Variants of an antibody Fv against a plant glutaredoxin domain

The target is a glutaredoxin domain-containing protein from Magnoliopsida: MADRLAKLSAEKAVVIFTMSQCSMSHTVASLFSDLGVCAAVHELDKDPWGRDMERELARRLGRSPPVPAVFIGGKLIGSTDRVMSLHLSGKLVPMLKGAGAMWL

The starting Fv, numbered sequentially along each chain: VH: QVQLVQSGAEVKKPGASVKVSCKASGYTFTNYYMHWVRQAPGQGLEWIGYIFPKYGITYYNQKFKNRVTMTRDTSTSTAYMELSRLRSEDTAVYYCARQPPIPSEGDEEYIIWGQGTTLTVSS VL: DIQMTQSPSSLSASVGDRVTITCKASQSDYDDDDNDLNWYQQKPGKAPKLLIYAASYLQSGVPSRFSGSGSGTDFTLTISPVQAEDFATYYCQQHYDLPYTFGAGTKLELK

The structures and binding outcomes here are all predictions, with no measurements behind them.

The first candidate is VL His95→Ile, in CDR-L3, where the histidine makes no steady contact with the target. Carrying it, the binder is predicted to bind about as well as the starting design, which remains the template. The isoleucine finds no lasting partner either, which probably explains the indifference.

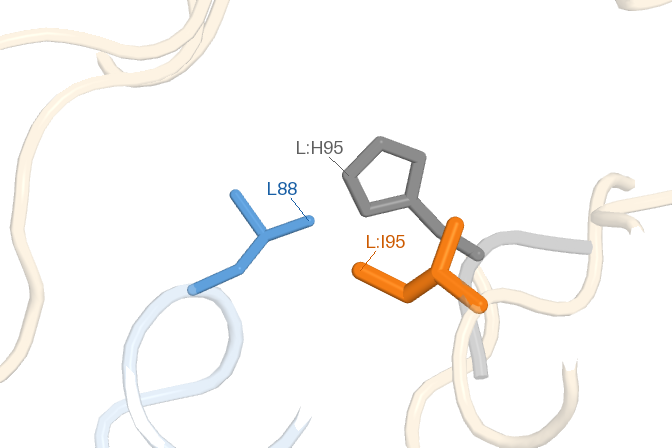
VL His95→Ile beside target Leu88, with the old side chain gray, the new one orange and the target blue. Each close-up shows one of several predicted models, with close polar atoms joined by dashes; the description keeps to bonds found in a majority of the models.

Next is VH Tyr33→Lys, in CDR-H1. The tyrosine lies against target Met84, His87 and Leu88, and hydrogen-bonds to His87 and the Met84 backbone. The change is predicted to reduce affinity sharply. No reliable binding mode emerges, presumably because a flexible, charged chain is a poor substitute for a ring on this largely nonpolar patch.

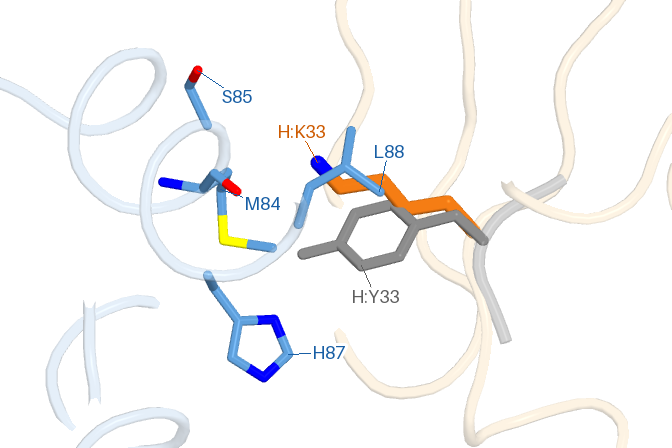
VH Tyr33→Lys laid onto the template's pose, with target Met84, Ser85, His87 and Leu88.

VH Phe52→Arg/VL Asp32→Leu replaces a CDR-H2 ring resting on target Met84 and His87, and a CDR-L1 carboxylate paired with target Lys91. Here predicted binding suffers badly, and the Fv cannot be placed with confidence. Charge beside the methionine could be costly, as could the lost salt bridge; this candidate alone cannot separate them.

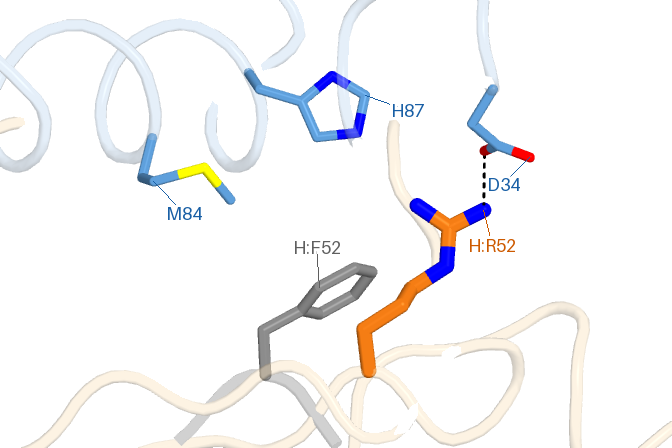
VH Phe52→Arg with target Asp34, Met84 and His87.

VH Ile57→Leu/VL Asp32→Leu removes the same carboxylate and alters a CDR-H2 residue that touches target Thr27 and Met84. The pair leaves the modelled hold about as it was and is not kept. VH Leu57 meets target Met24, Thr80 and Met84, VL Leu32 still leans on target Lys91, and VH Pro103 reaches target Gly90. The salt bridge looks dispensable, which points to VH Arg52 as the likelier problem in the previous candidate.

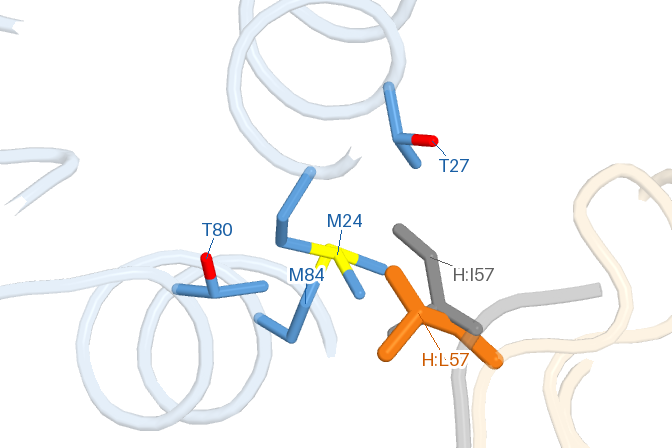
VH Ile57→Leu with target Met24, Thr27, Thr80 and Met84.

In VH Tyr55→Ser/VL Asp32→Tyr, the partner of target Lys91 changes along with a CDR-H2 tyrosine that covers target Thr27, Ser30 and Leu31 and hydrogen-bonds to target Asp34. Adding these changes should make binding far weaker. The complex has no dependable arrangement. Serine may be too short to cover the helix, though the new bulk in VL could also contribute.

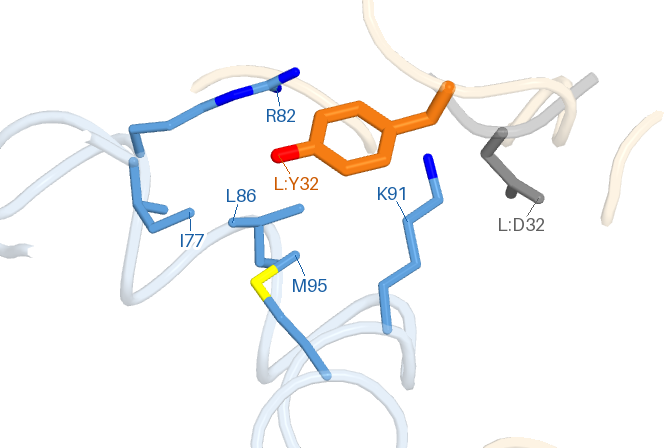
VL Asp32→Tyr with target Ile77, Arg82, Leu86, Lys91 and Met95.

VH Asp107→Pro/VL His95→Ile changes residues in CDR-H3 and CDR-L3, neither in steady contact with the target. With both, the binder is improved in predicted binding, and this becomes the template. VH Pro107 makes no lasting contact and VL Ile95 only grazes target Ser89, so contacts do not explain the gain. Since the isoleucine alone is neutral, the proline probably matters, by itself or in combination, perhaps by stiffening CDR-H3.

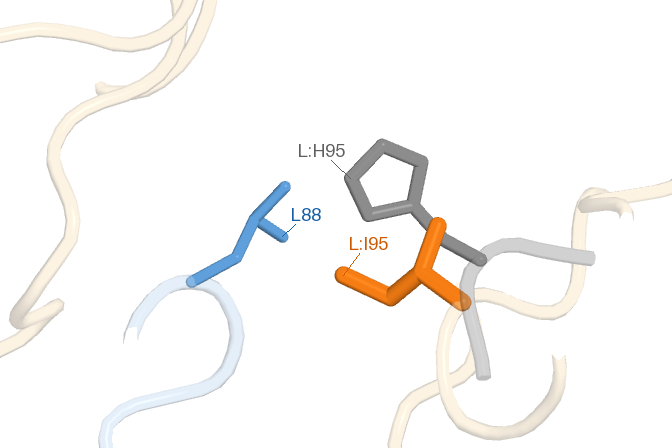
VL His95→Ile in the paired candidate, with target Leu88.

VH Tyr55→Gln puts an amide in place of the ring spanning target Thr27, Ser30, Leu31 and Asp34. The change is computed to be roughly affinity-neutral, and the template stands. Glutamine still lies against target Thr27 and Leu31 and hydrogen-bonds to Ser30 and Asp34. That may offset losses nearby: the salt bridge from VH Lys54 to target Asp34, and the packing of VH Ile57 and VL Asp32 against target Met24 and Lys91, respectively.

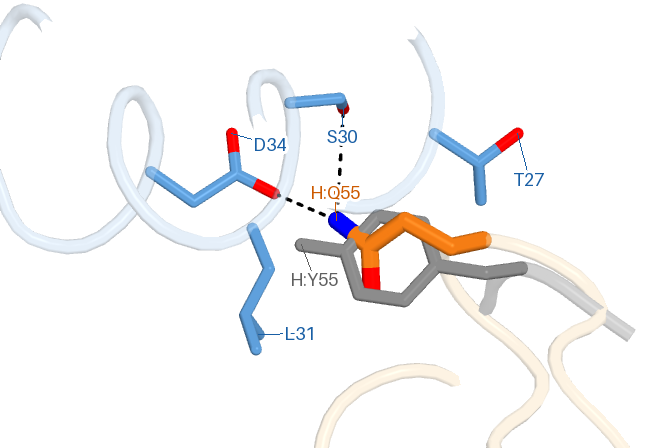
VH Tyr55→Gln with target Thr27, Ser30, Leu31 and Asp34.

VH Ile57→Ser/VL Tyr96→Asn takes away an isoleucine now seated against target Met24, Thr27 and Met84, and a CDR-L3 tyrosine that brushes target Arg82, Ser85 and Lys91. Computed binding suffers heavily, with no convincing pose. Stripping a hydrophobic side chain from the methionines is a plausible cause, but neither change is tested alone.

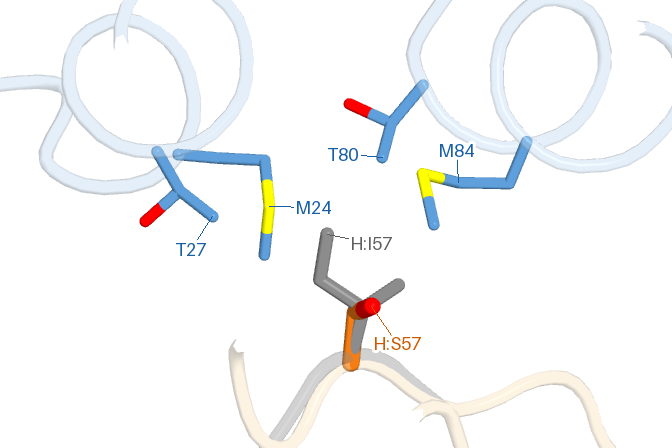
VH Ile57→Ser laid onto the template's pose, with target Met24, Thr27, Thr80 and Met84.

VH Tyr55→Leu offers only hydrocarbon where the tyrosine both covers the helix and bonds to target Asp34. It leaves the predicted grip much the same and is not carried forward. Leucine keeps the contacts with target Thr27 and Leu31, while the hydrogen bond and the VH Lys54 salt bridge disappear. Packing seems to count for more here than polar links to target Asp34.

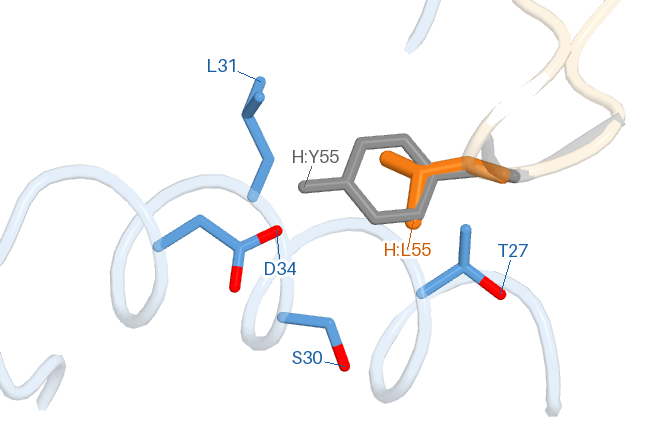
VH Tyr55→Leu with target Thr27, Ser30, Leu31 and Asp34.

VH Tyr33→Asn swaps the ring on target Met84, His87 and Leu88 for a short amide. This is expected to make binding much weaker. No well-defined complex results; asparagine can form hydrogen bonds, but probably lacks the reach and surface this patch needs.

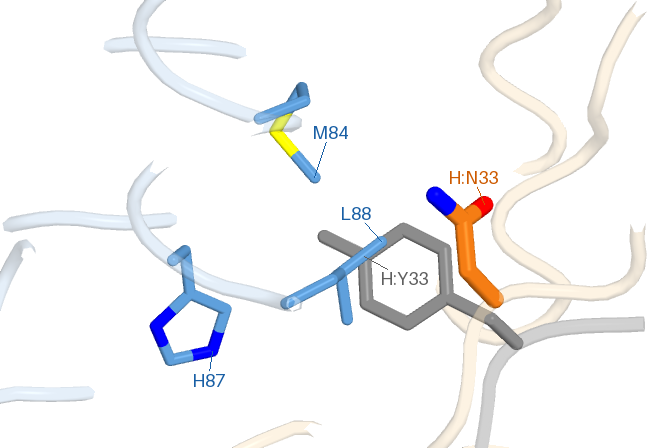
VH Tyr33→Asn with target Met84, His87 and Leu88.

VH Tyr33→Phe removes just the hydroxyl from the side chain that bonds to target His87 and the Met84 backbone. Carrying it, the binder is impaired in predicted binding relative to the template. The ring keeps its packing partners, but its hydrogen bonds are gone. VH Gln99 also loses target Leu88 and VL Asp32 loses target Lys91, although VH Tyr55 gains a bond to the backbone of target Leu31. The hydroxyl apparently helps seat the Fv.

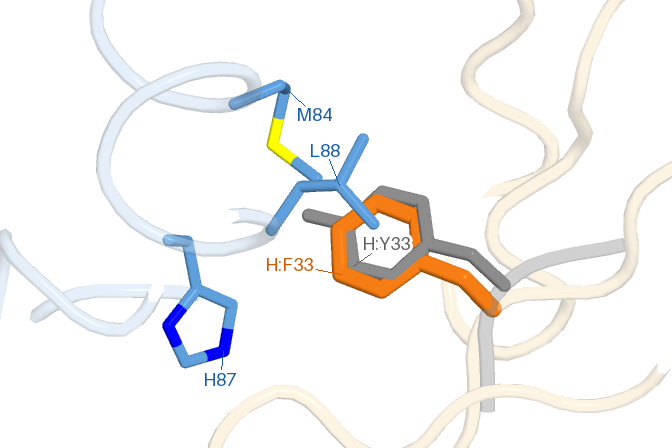
VH Tyr33→Phe with target Met84, His87 and Leu88.

VL Tyr96→Met replaces the ring that skims target Arg82, Ser85 and Lys91. The change is predicted to enhance affinity and joins the template. Methionine itself only brushes target Arg82, but VL Tyr30 now settles against that arginine, while VL Asp29 and VL Asp32 give up their salt bridges to target Lys91. A slimmer, flexible side chain may let CDR-L1 sit more comfortably.

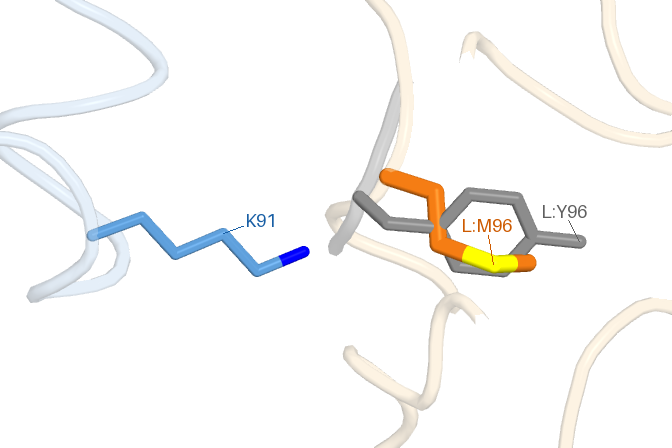
VL Tyr96→Met with target Lys91.

VH Pro101→Ala alters a CDR-H3 residue that rests on target His87 and shares a backbone hydrogen bond with target Gly90. With this change, modelled binding suffers. Alanine still touches the histidine, but the backbone bond is lost, suggesting that proline holds this stretch in a useful shape.

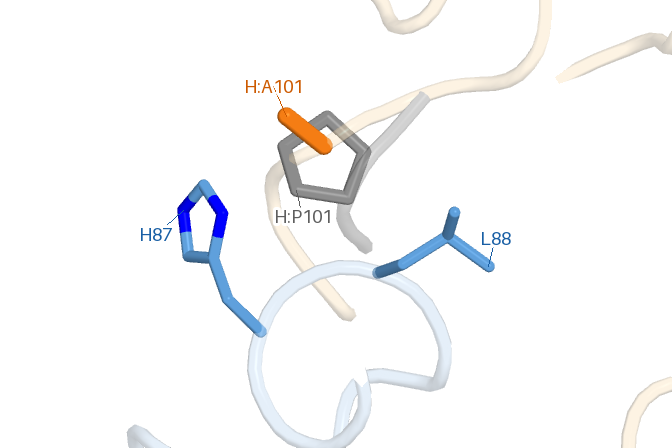
VH Pro101→Ala with target His87 and Leu88.

VH Tyr55→Arg brings a positive charge to the position facing target Thr27, Ser30, Leu31 and Asp34. It leaves the computed hold far looser, with no trustworthy placement despite the nearby acid. As glutamine and leucine are tolerated, losing the ring is unlikely to be the cause. More probably, a long cation fits poorly between target Leu31 and VH Lys54.

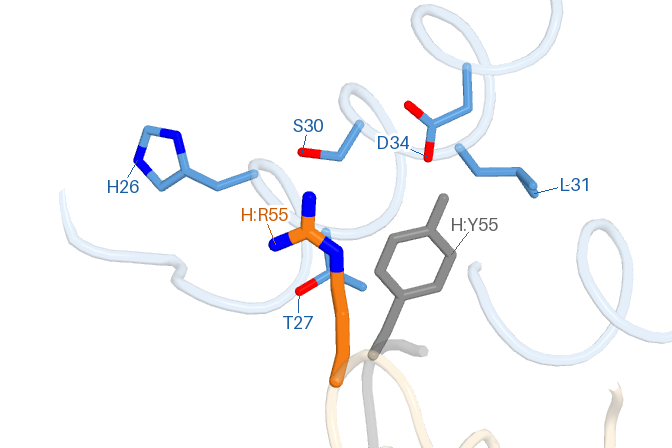
VH Tyr55→Arg laid onto the template's pose, with target His26, Thr27, Ser30, Leu31 and Asp34.

VH Tyr33→Thr puts a small hydroxyl-bearing residue where the tyrosine engages target Met84, His87 and Leu88. Adding it should weaken binding greatly, and the modelled Fv finds no settled position. A hydroxyl seems useful here only with a ring to carry it to the target.

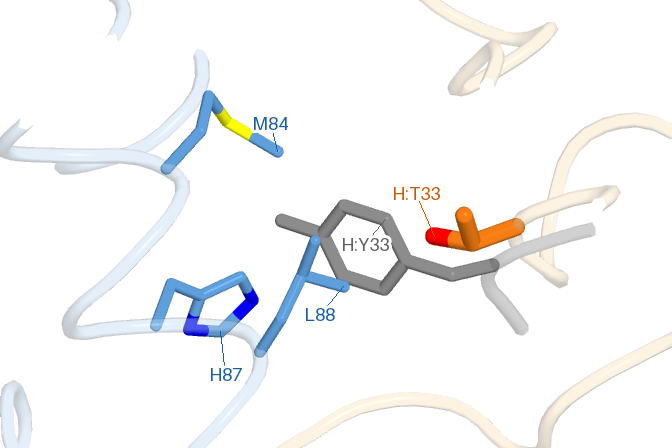
VH Tyr33→Thr with target Met84, His87 and Leu88.

VH Ile102→Gly removes the side chain of a CDR-H3 residue in glancing contact with target Gly90. With glycine, the binder is greatly improved in predicted binding and becomes the template. VH Gly102 forms a main-chain hydrogen bond with the backbone of target Leu88. Its small size and conformational freedom probably let the loop close onto the end of the helix.

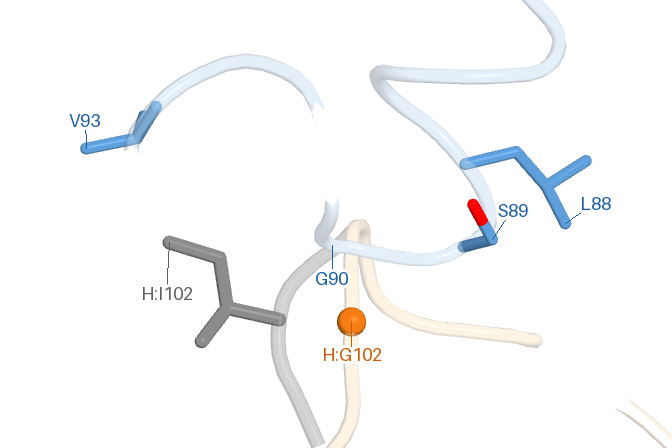
VH Ile102→Gly with target Leu88, Ser89, Gly90 and Val93.

VH Tyr55→Lys/VH Pro101→Ser changes both the tyrosine over target Thr27, Ser30, Leu31 and Asp34 and the proline against target His87. The pair is computed to reduce affinity severely, leaving no credible pose. Either could be responsible, given the earlier results with arginine and alanine at these positions.

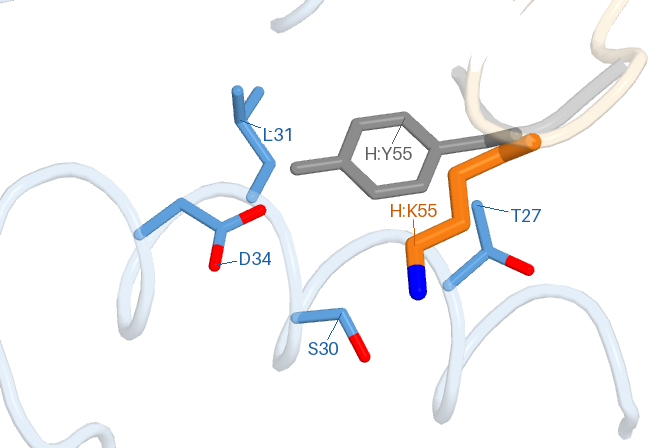
VH Tyr55→Lys laid onto the template's pose, with target Thr27, Ser30, Leu31 and Asp34.

VH Gly102→Thr adds a branched side chain to the residue bonded to the backbone of target Leu88. Predicted binding suffers, and the glycine stays. Threonine loses that bond and merely grazes target Gly90, while VH Pro101 regains its backbone bond to that same residue. This resembles the isoleucine arrangement, so branching here probably prevents the closer approach.

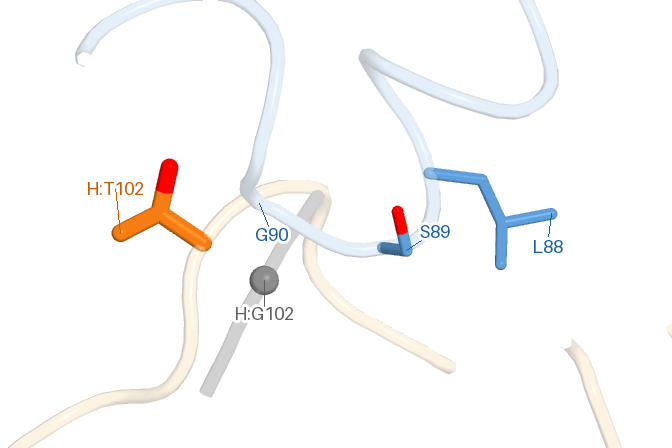
VH Gly102→Thr with target Leu88, Ser89 and Gly90.

The best design of the series carries VH Ile102→Gly/VH Asp107→Pro/VL His95→Ile/VL Tyr96→Met. It is predicted to bind far better than the start, through a confidently modelled interface.

Its sequence: VH: QVQLVQSGAEVKKPGASVKVSCKASGYTFTNYYMHWVRQAPGQGLEWIGYIFPKYGITYYNQKFKNRVTMTRDTSTSTAYMELSRLRSEDTAVYYCARQPPGPSEGPEEYIIWGQGTTLTVSS VL: DIQMTQSPSSLSASVGDRVTITCKASQSDYDDDDNDLNWYQQKPGKAPKLLIYAASYLQSGVPSRFSGSGSGTDFTLTISPVQAEDFATYYCQQIMDLPYTFGAGTKLELK

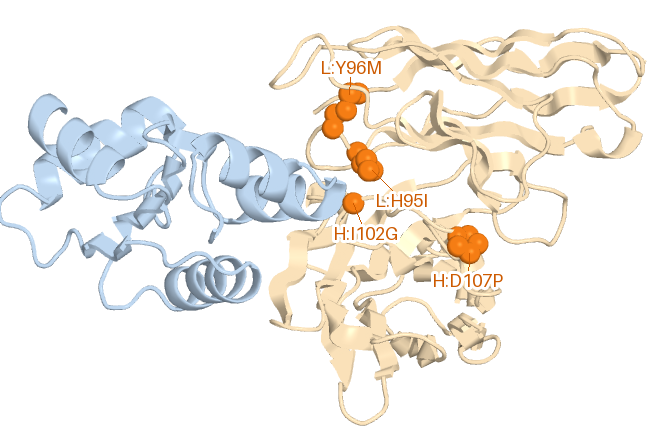
The final complex, with the target pale blue, the binder pale orange and side chains that differ from the start as orange spheres.

The predictions favor a binder centred on the helical patch of target Met84, His87 and Leu88. Tyrosine suits VH 33, supplying both ring and hydroxyl. VH Phe52 shares the methionine and histidine, while VH Tyr50, VH Gln99 and VL Tyr100 surround the leucine. Toward the target helix bearing Met24, Thr27 and Leu31, the preference is for isoleucine or leucine at VH 57 and a sizeable uncharged residue, tyrosine, glutamine or leucine, at VH 55.

In CDR-H3, the predictions favor proline at VH 101 and glycine at VH 102, whose backbone can reach target Leu88, along with VH Pro107 in the company of VL Ile95. At the edge, methionine is preferred to tyrosine at VL 96, near target Arg82. Salt bridges to target Lys91 appear interchangeable, with VL Asp34 and VL Asp36 supplying them in the final model. The predicted liabilities are replacement of VH Tyr33, positive charge at VH 55 and probably VH 52, a branched side chain at VH 102 and, less certainly, serine at VH 55 or VH 57.